# Changing a minibinder against oligoribonuclease

The target is oligoribonuclease, an enzyme that degrades very short RNAs, here from candidate-phyla bacteria. Its site combines a largely hydrophobic helical surface with loops bearing charged and aromatic side chains.

Target sequence: MKAKFKPQRILWLDMEMTGLDPVEDFPIEVAMIVTDWGFTEIAHFEGAAHWCSKKMQARFDKNKSFWYGDGATAREQLIAQNKATKITKAQLERDILAFLDEYFDDTPILLAGNSIHQDRRFIDHWFKKFSKRLHYRMLDVSAWKVVFEGKYGKKFAKPEDHRALEDIRGSIQELQYYLKKVKS

Starting minibinder, 66 residues: MTEEEFQLLLENAGMMGEFSDEETERLADELRAMYESIRKNGASPEERERFVEAFLRVMKAFVRSL

The predicted pose of the binder on its target:
Amino acid sequence: MKAKFKPQRILWLDMEMTGLDPVEDFPIEVAMIVTDWGFTEIAHFEGAAHWCSKKMQARFDKNKSFWYGDGATAREQLIAQNKATKITKAQLERDILAFLDEYFDDTPILLAGNSIHQDRRFIDHWFKKFSKRLHYRMLDVSAWKVVFEGKYGKKFAKPEDHRALEDIRGSIQELQYYLKKVKS
Amino acid sequence: MTEEEFQLLLENAGMMGEFSDEETERLADELRAMYESIRKNGASPEERERFVEAFLRVMKAFVRSL
């Protein structure tokens, strides 16, 4: 028989990044929620790392169509956050690992979220120890969205909240919506 | 469905595998075979539609196994 992957808990994650390039762009903020398969929130985490303001601004300028358009308010909030936080990238990773140690055993962790593969690329590049804790399989709510919109022609009305932790709560609600539709 | 949305499904299918439930794993194996064919040969609109239906079957089996 093949080995079976049976995670008891789910690590939900959303990152705020300066752009889509996991090598050149910076992961600014990490939010996480731990749930079981009943989708009850067991714990949550929020953390942000400080980045050089000039380097961060250069990435906002490189990705200017978003950051000076629809993302302008978020850009201003991230700049203010960056000025306020003194946590290094290395400290943020240590805080993440301590959080994981509290809620997960040594088995690989199931990562979940919307378009979570993009966040995974940043984790694999910037947070090598965090990356090693994760199972290669992920729970991508955006795949559920694409299938349901394609099959049924309807969209889940996700609350618009541009905060990373609240965005995760929205992703959990979205998956629950799809799961209810599948069981019917 | 946009091309970007289809590519998202392909990425998810490429990482799909080894479910504890045997029926879900069997359906996932079929989906992966379709993924490999599409990756190599591309997909007609009809093949794209069949891929989405196969993906939905895996999702349904997974939910039933929970």

Every structure and binding outcome here comes from prediction, and none from measurement. Each mutant is made from, and compared with, the parent, meaning the best design so far. Target residues are identified as such; all others belong to the binder.

## Helices 1 and 3 and the loop after helix 1

What does F62→I do to predicted affinity? It reduces it. In helix 3, F62 rests against target W37, whereas the isoleucine mutant cannot be placed reliably. A smaller, branched side chain probably cannot replace the ring's broad surface.

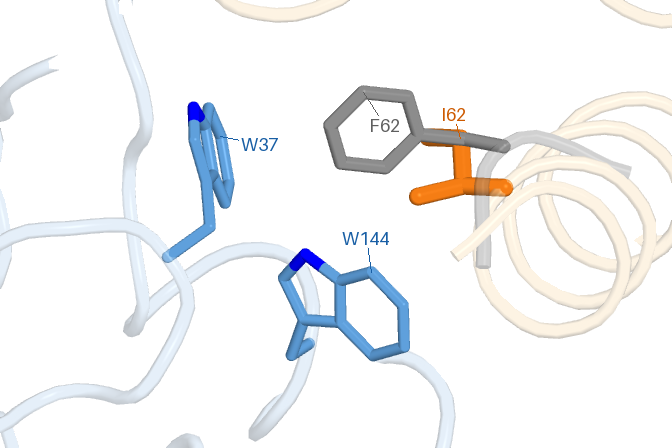
F62→I near target W37 and W144, with the old side chain gray, the new one orange and target residues blue. These views use one predicted model apiece and draw its polar contacts as dashes; only those that persist from model to model count as bonds in the text.

What is the verdict on L8→Y? It is highly beneficial to predicted binding, and this mutant becomes the parent. Leucine in helix 1 touches target S142; tyrosine also reaches target A143 and V146 and hydrogen-bonds to target D140. A ring with a polar tip seems to suit this mixed surface. The binder also shifts, bringing M1 against target G150 while E11 loses its salt bridge to target R121.

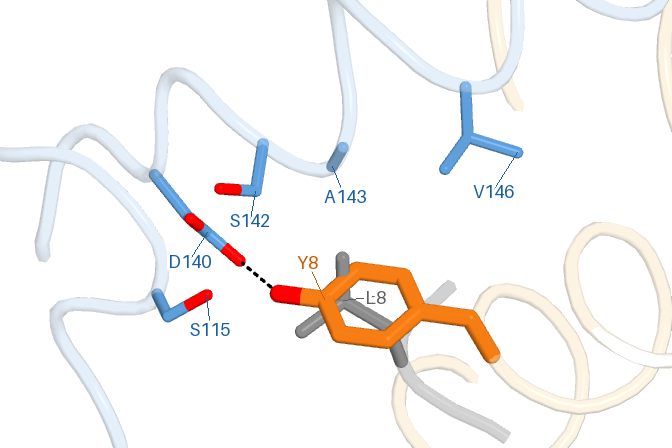
L8→Y with target D140, S142, A143 and V146.

Does the mutant with M16→Q, E18→N and K60→F bind less or more avidly than the parent? Less avidly, the prediction says. Q16 and N18 gain hydrogen bonds to target R137 and Y136 respectively, and F60 reaches target W144, but G17 loses its backbone bond to target R137. These contacts do not readily explain the decline.

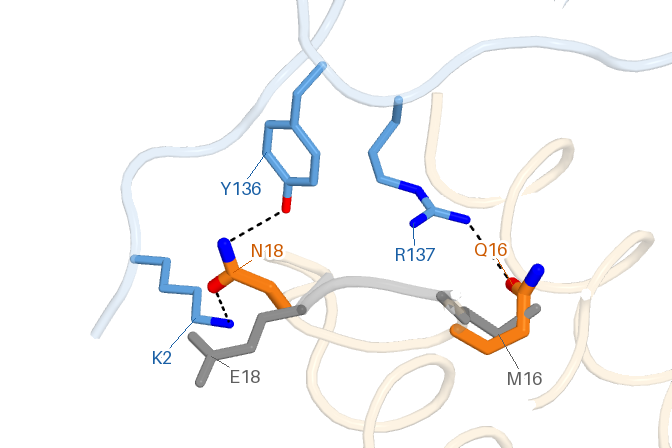
E18→N and M16→Q with target K2, Y136 and R137.

In the model, does M59→I tighten or loosen the complex? It loosens it greatly. M59 in helix 3 lies against target A143, W144 and V147, and the mutant finds no dependable binding position. Flexible, unbranched methionine may fit where isoleucine cannot.

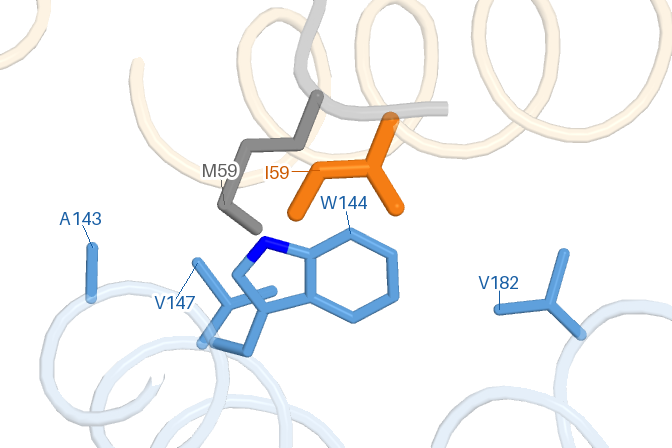
M59→I with target A143, W144, V147 and V182.

Would you regret ordering E18→D? No, predicted binding improves, and the change is kept. The shorter loop residue retains a backbone hydrogen bond to target Y136, gives up that to target R137, and forms a salt bridge with target K2. Aspartate may position the same charge better. Nearby, M15 and F19 gain backbone bonds to target R137 and K2 respectively.

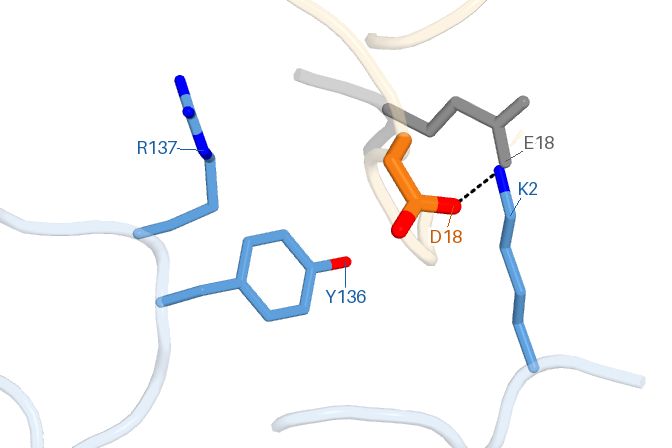
E18→D with target K2, Y136 and R137.

## The hydrophobic face and its edges

How does the mutant with Y8→T, L9→I and E53→R compare with the parent? Its predicted affinity falls far short. In the parent, Y8 bonds to target D140, L9 meets target V146 and V147, and E53 lies against target K151. Lost reach at position 8 or repulsion at 53 could matter, but no trustworthy complex emerges to show it.

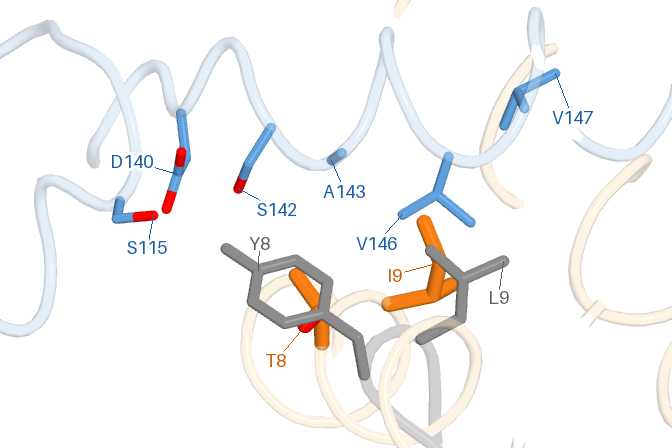
Y8→T and L9→I with target D140, A143, V146 and V147.

What do Y8→H, L9→F and L66→R do to computed affinity? They reduce it sharply, leaving the binder's placement uncertain. Histidine may not reach target D140, phenylalanine may crowd target V146 and V147, and arginine puts charge where L66 touches target F5, P7 and W37. Their effects cannot be separated.

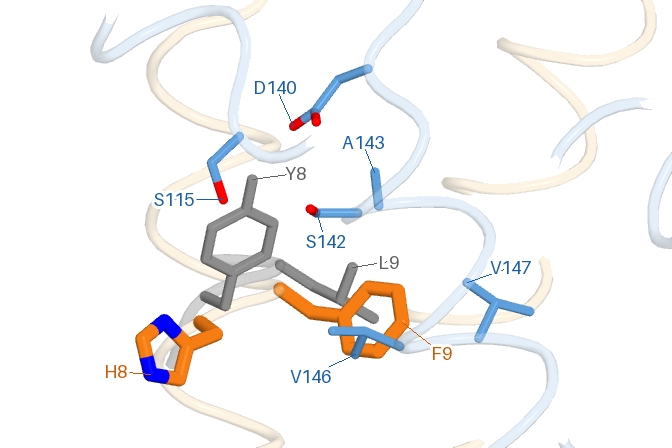
Y8→H and L9→F, overlaid on the parent's pose, with target D140, V146 and V147.

And the verdict on M15→L? It is strongly detrimental in the model. M15 in helix 1 contacts target H117 and makes a backbone bond to target R137, while leucine only grazes target Y136, R137 and M138. Backbone bonds to target K2 and K6 also disappear, suggesting a wider rearrangement in this parent.

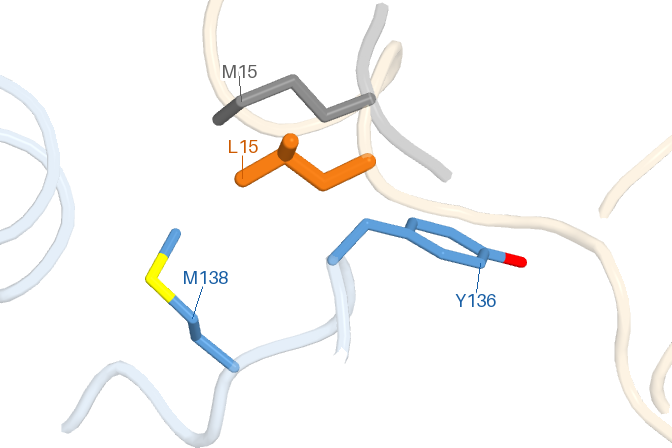
M15→L with target Y136 and M138, the parent overlaid on the mutant's pose.

With E5→D, L9→K and F19→Y, is binding less or more avid? It is predicted to be far less avid, with no reliable arrangement. The parent's E5 and L9 touch target V146, and F19 touches target R137. Burying lysine against valine is plausibly costly, though that change is not tested alone.

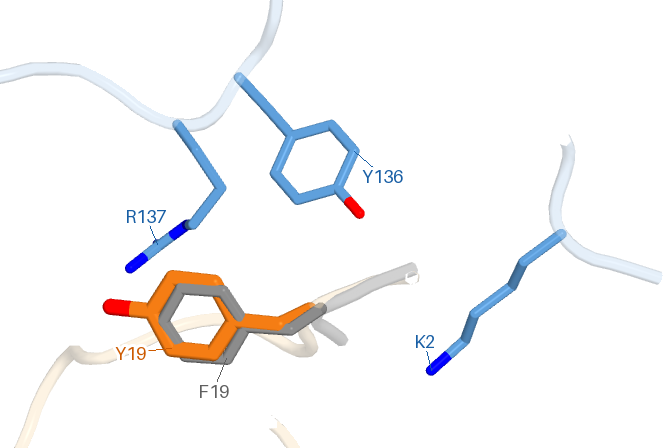
F19→Y, overlaid on the parent's pose, with target K2, Y136 and R137.

Does M59→F tighten or loosen the modelled complex? It loosens it severely, and no convincing fit remains. Since both a rigid ring and a branched chain fare badly, the surface at target A143, W144 and V147 appears to demand shape as well as hydrophobicity.

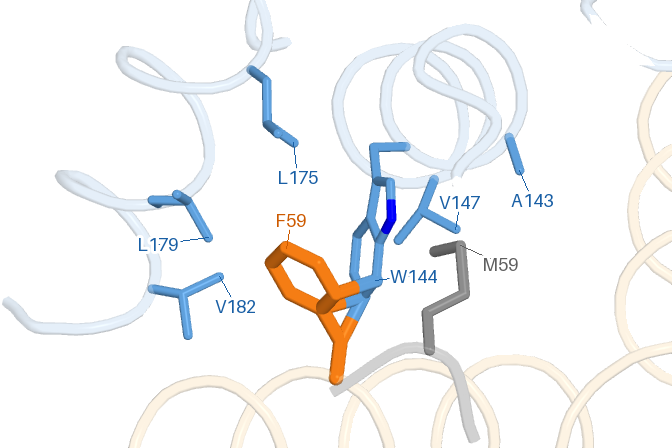
M59→F with target A143, W144, V147 and L179.

Would you regret ordering M15→L, F62→W and L66→Q together? No, computed binding improves, and all three enter the parent. Like F62, tryptophan touches target R137 and L139, but it also reaches target W37 and L110. Q66 trades contact with target F5 and P7 for a hydrogen bond to target W37, and L15 sits against target H117 and Y136. M15→L is harmful alone, so its companions apparently offset or alter its effect.

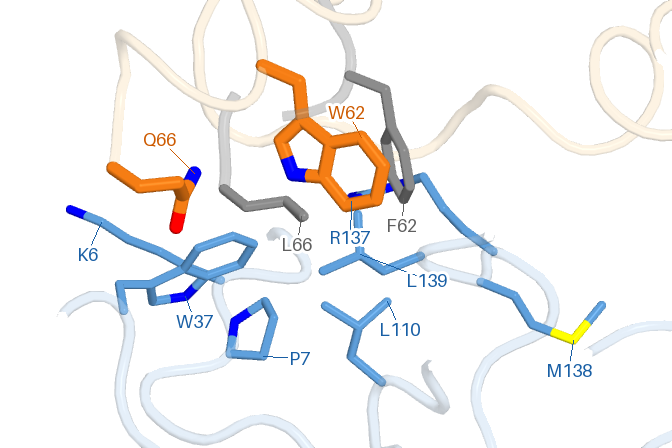
F62→W and L66→Q with target W37, L110, R137 and L139.

## Polar contacts and the rim

How does the mutant with Y8→N and E22→D measure up to the parent? It falls far short in predicted affinity. N8 merely brushes target D140 and S142, losing tyrosine's hydrogen bond and packing. D22 in helix 2 gains a salt bridge to target K4, which apparently cannot compensate.

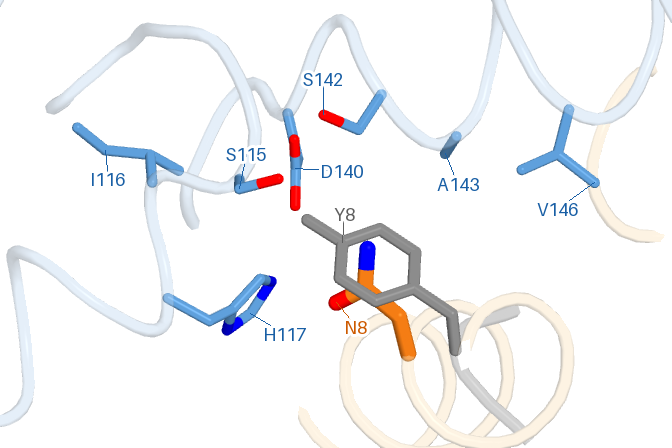
Y8→N with target H117, D140, S142 and A143.

What do D18→K and F19→W do to expected affinity? They lower it. K18 keeps the backbone bonds to target Y136 and R137 but loses aspartate's contacts with target F5 and H135. W19, like phenylalanine, touches target R137, so its extra bulk finds no new partner. Either change could be responsible.

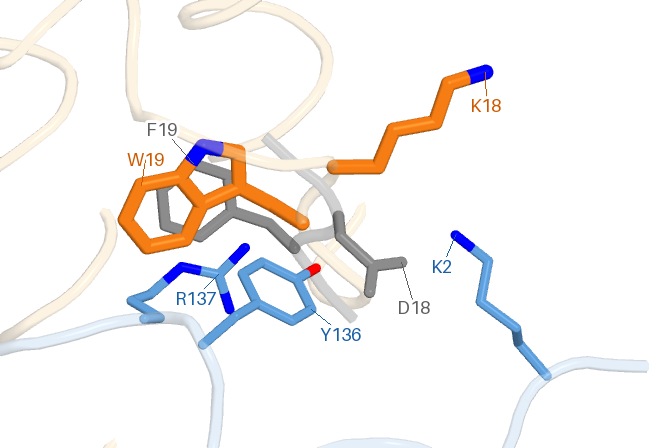
D18→K and F19→W with target K2, Y136 and R137, the parent overlaid on the mutant's pose.

What is the verdict on L15→K? It is about neutral for predicted binding, so leucine stays. Lysine loses contact with target Y136 but still lies against target H117, perhaps using its hydrocarbon stem while its charge remains in water.

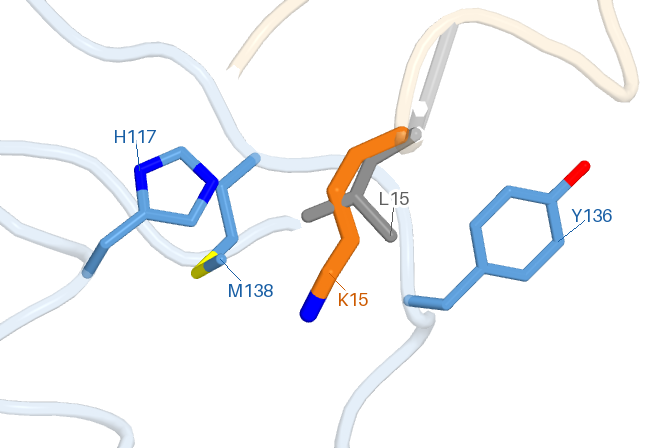
L15→K with target H117, Y136 and M138.

Does the E49→D mutant bind less or more avidly? About equally, by prediction, and the parent is retained. E49 in helix 3 has no persistent target contact here, and aspartate only skims target K151, so little seems to be at stake.

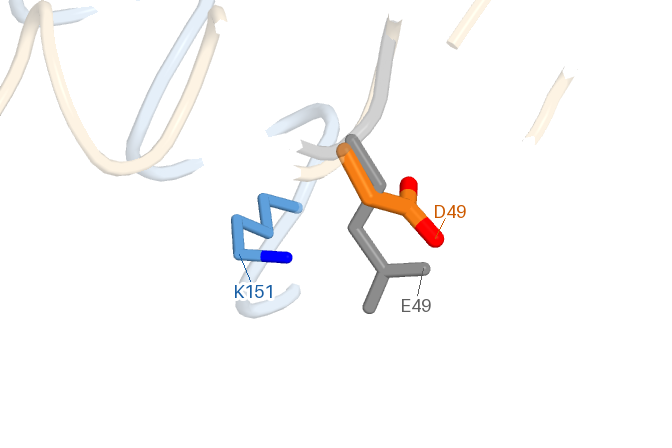
E49→D with target K151.

In the model, do D18→Q and R64→F tighten or loosen the complex? They tighten it, and both are carried forward. Q18 hydrogen-bonds to target K2 instead of target H135, keeping the backbone bonds to target Y136 and R137. In helix 3, F64 replaces arginine's bond to the backbone of target V182 with packing against target V182 and K183. Added nonpolar contact may help, but neither change is isolated.

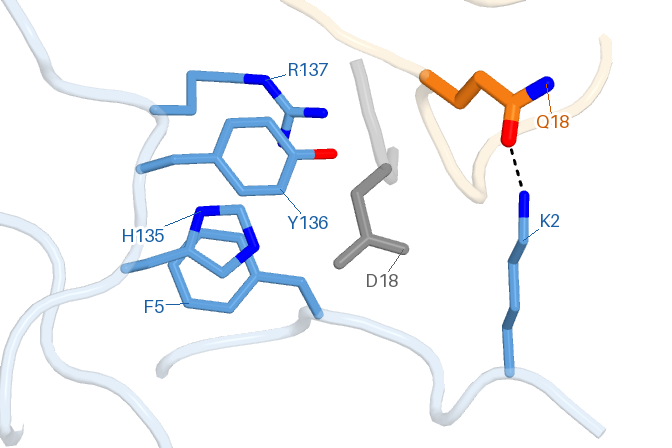
D18→Q with target K2, H135, Y136 and R137.

Would you regret ordering Q18→E with K60→V? Not really; predicted binding is about unchanged, and the parent stands. E18 makes a salt bridge with target K2 but loses the backbone bond to target Y136. V60 gains contact with target W144 but loses lysine's hydrogen bond to target V182. The exchanges may roughly cancel.

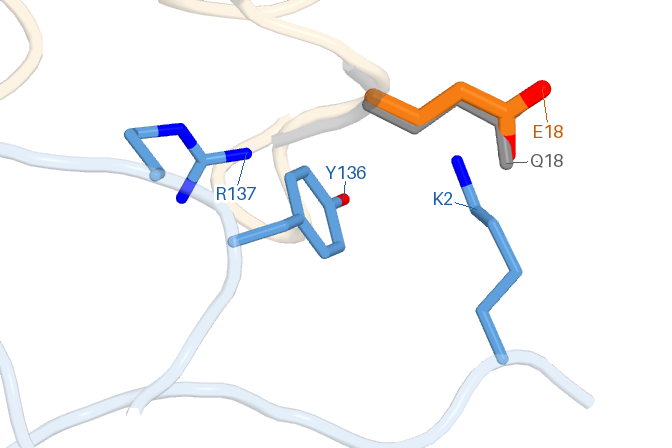
Q18→E with target K2, Y136 and R137.

How does E49→W compare with the parent? It falls short in computed affinity. In this parent, E49 forms a salt bridge with target K151. Tryptophan instead spreads over target V146, V147, G150 and K151, while M1 leaves target G150 and Y8 moves toward target S115. The ring may be displacing helix 1.

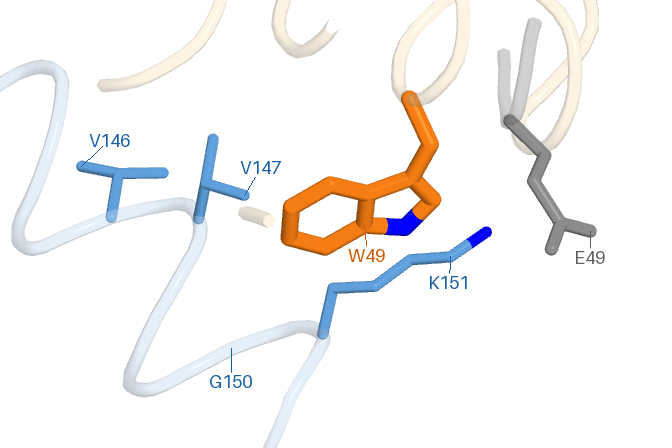
E49→W with target V146, V147, G150 and K151.

## The whole interface

The best design carries L8→Y, M15→L, E18→Q, F62→W, R64→F and L66→Q. It is predicted to bind far better than the start, with a confidently modelled interface.

Its sequence: MTEEEFQYLLENAGLMGQFSDEETERLADELRAMYESIRKNGASPEERERFVEAFLRVMKAWVFSQ

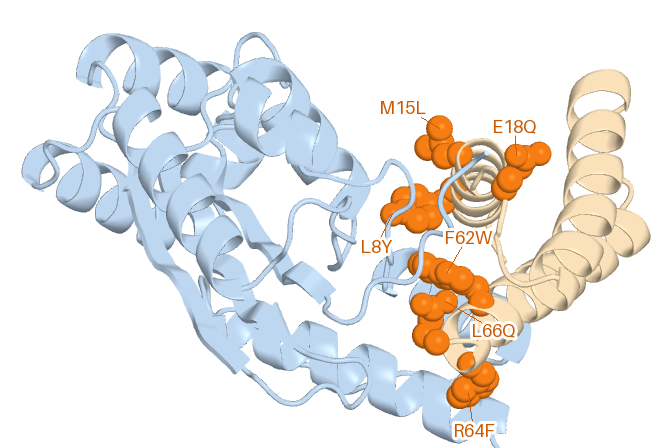
The final complex, with the target pale blue, the binder pale orange and side chains that differ from the start as orange spheres.

The predictions favor tyrosine at binder position 8, covering target S142 and A143 while bonding to target D140, and flexible methionine at 59 against target W144. They favor a large aromatic at 62, near target L110 and L139. Position 18 does well with aspartate or glutamine, alongside backbone bonding to the target's Y136–R137 loop. L9, F55 and L56 supply hydrophobic cover for target V147, while F64 and Q66 are supported only in combination with other changes.

The predictions argue against isoleucine or phenylalanine at 59, isoleucine at 62, tryptophan at 49 and M15→L on its own. Shrinking Y8 or replacing L9 also looks risky, although those changes always come with others.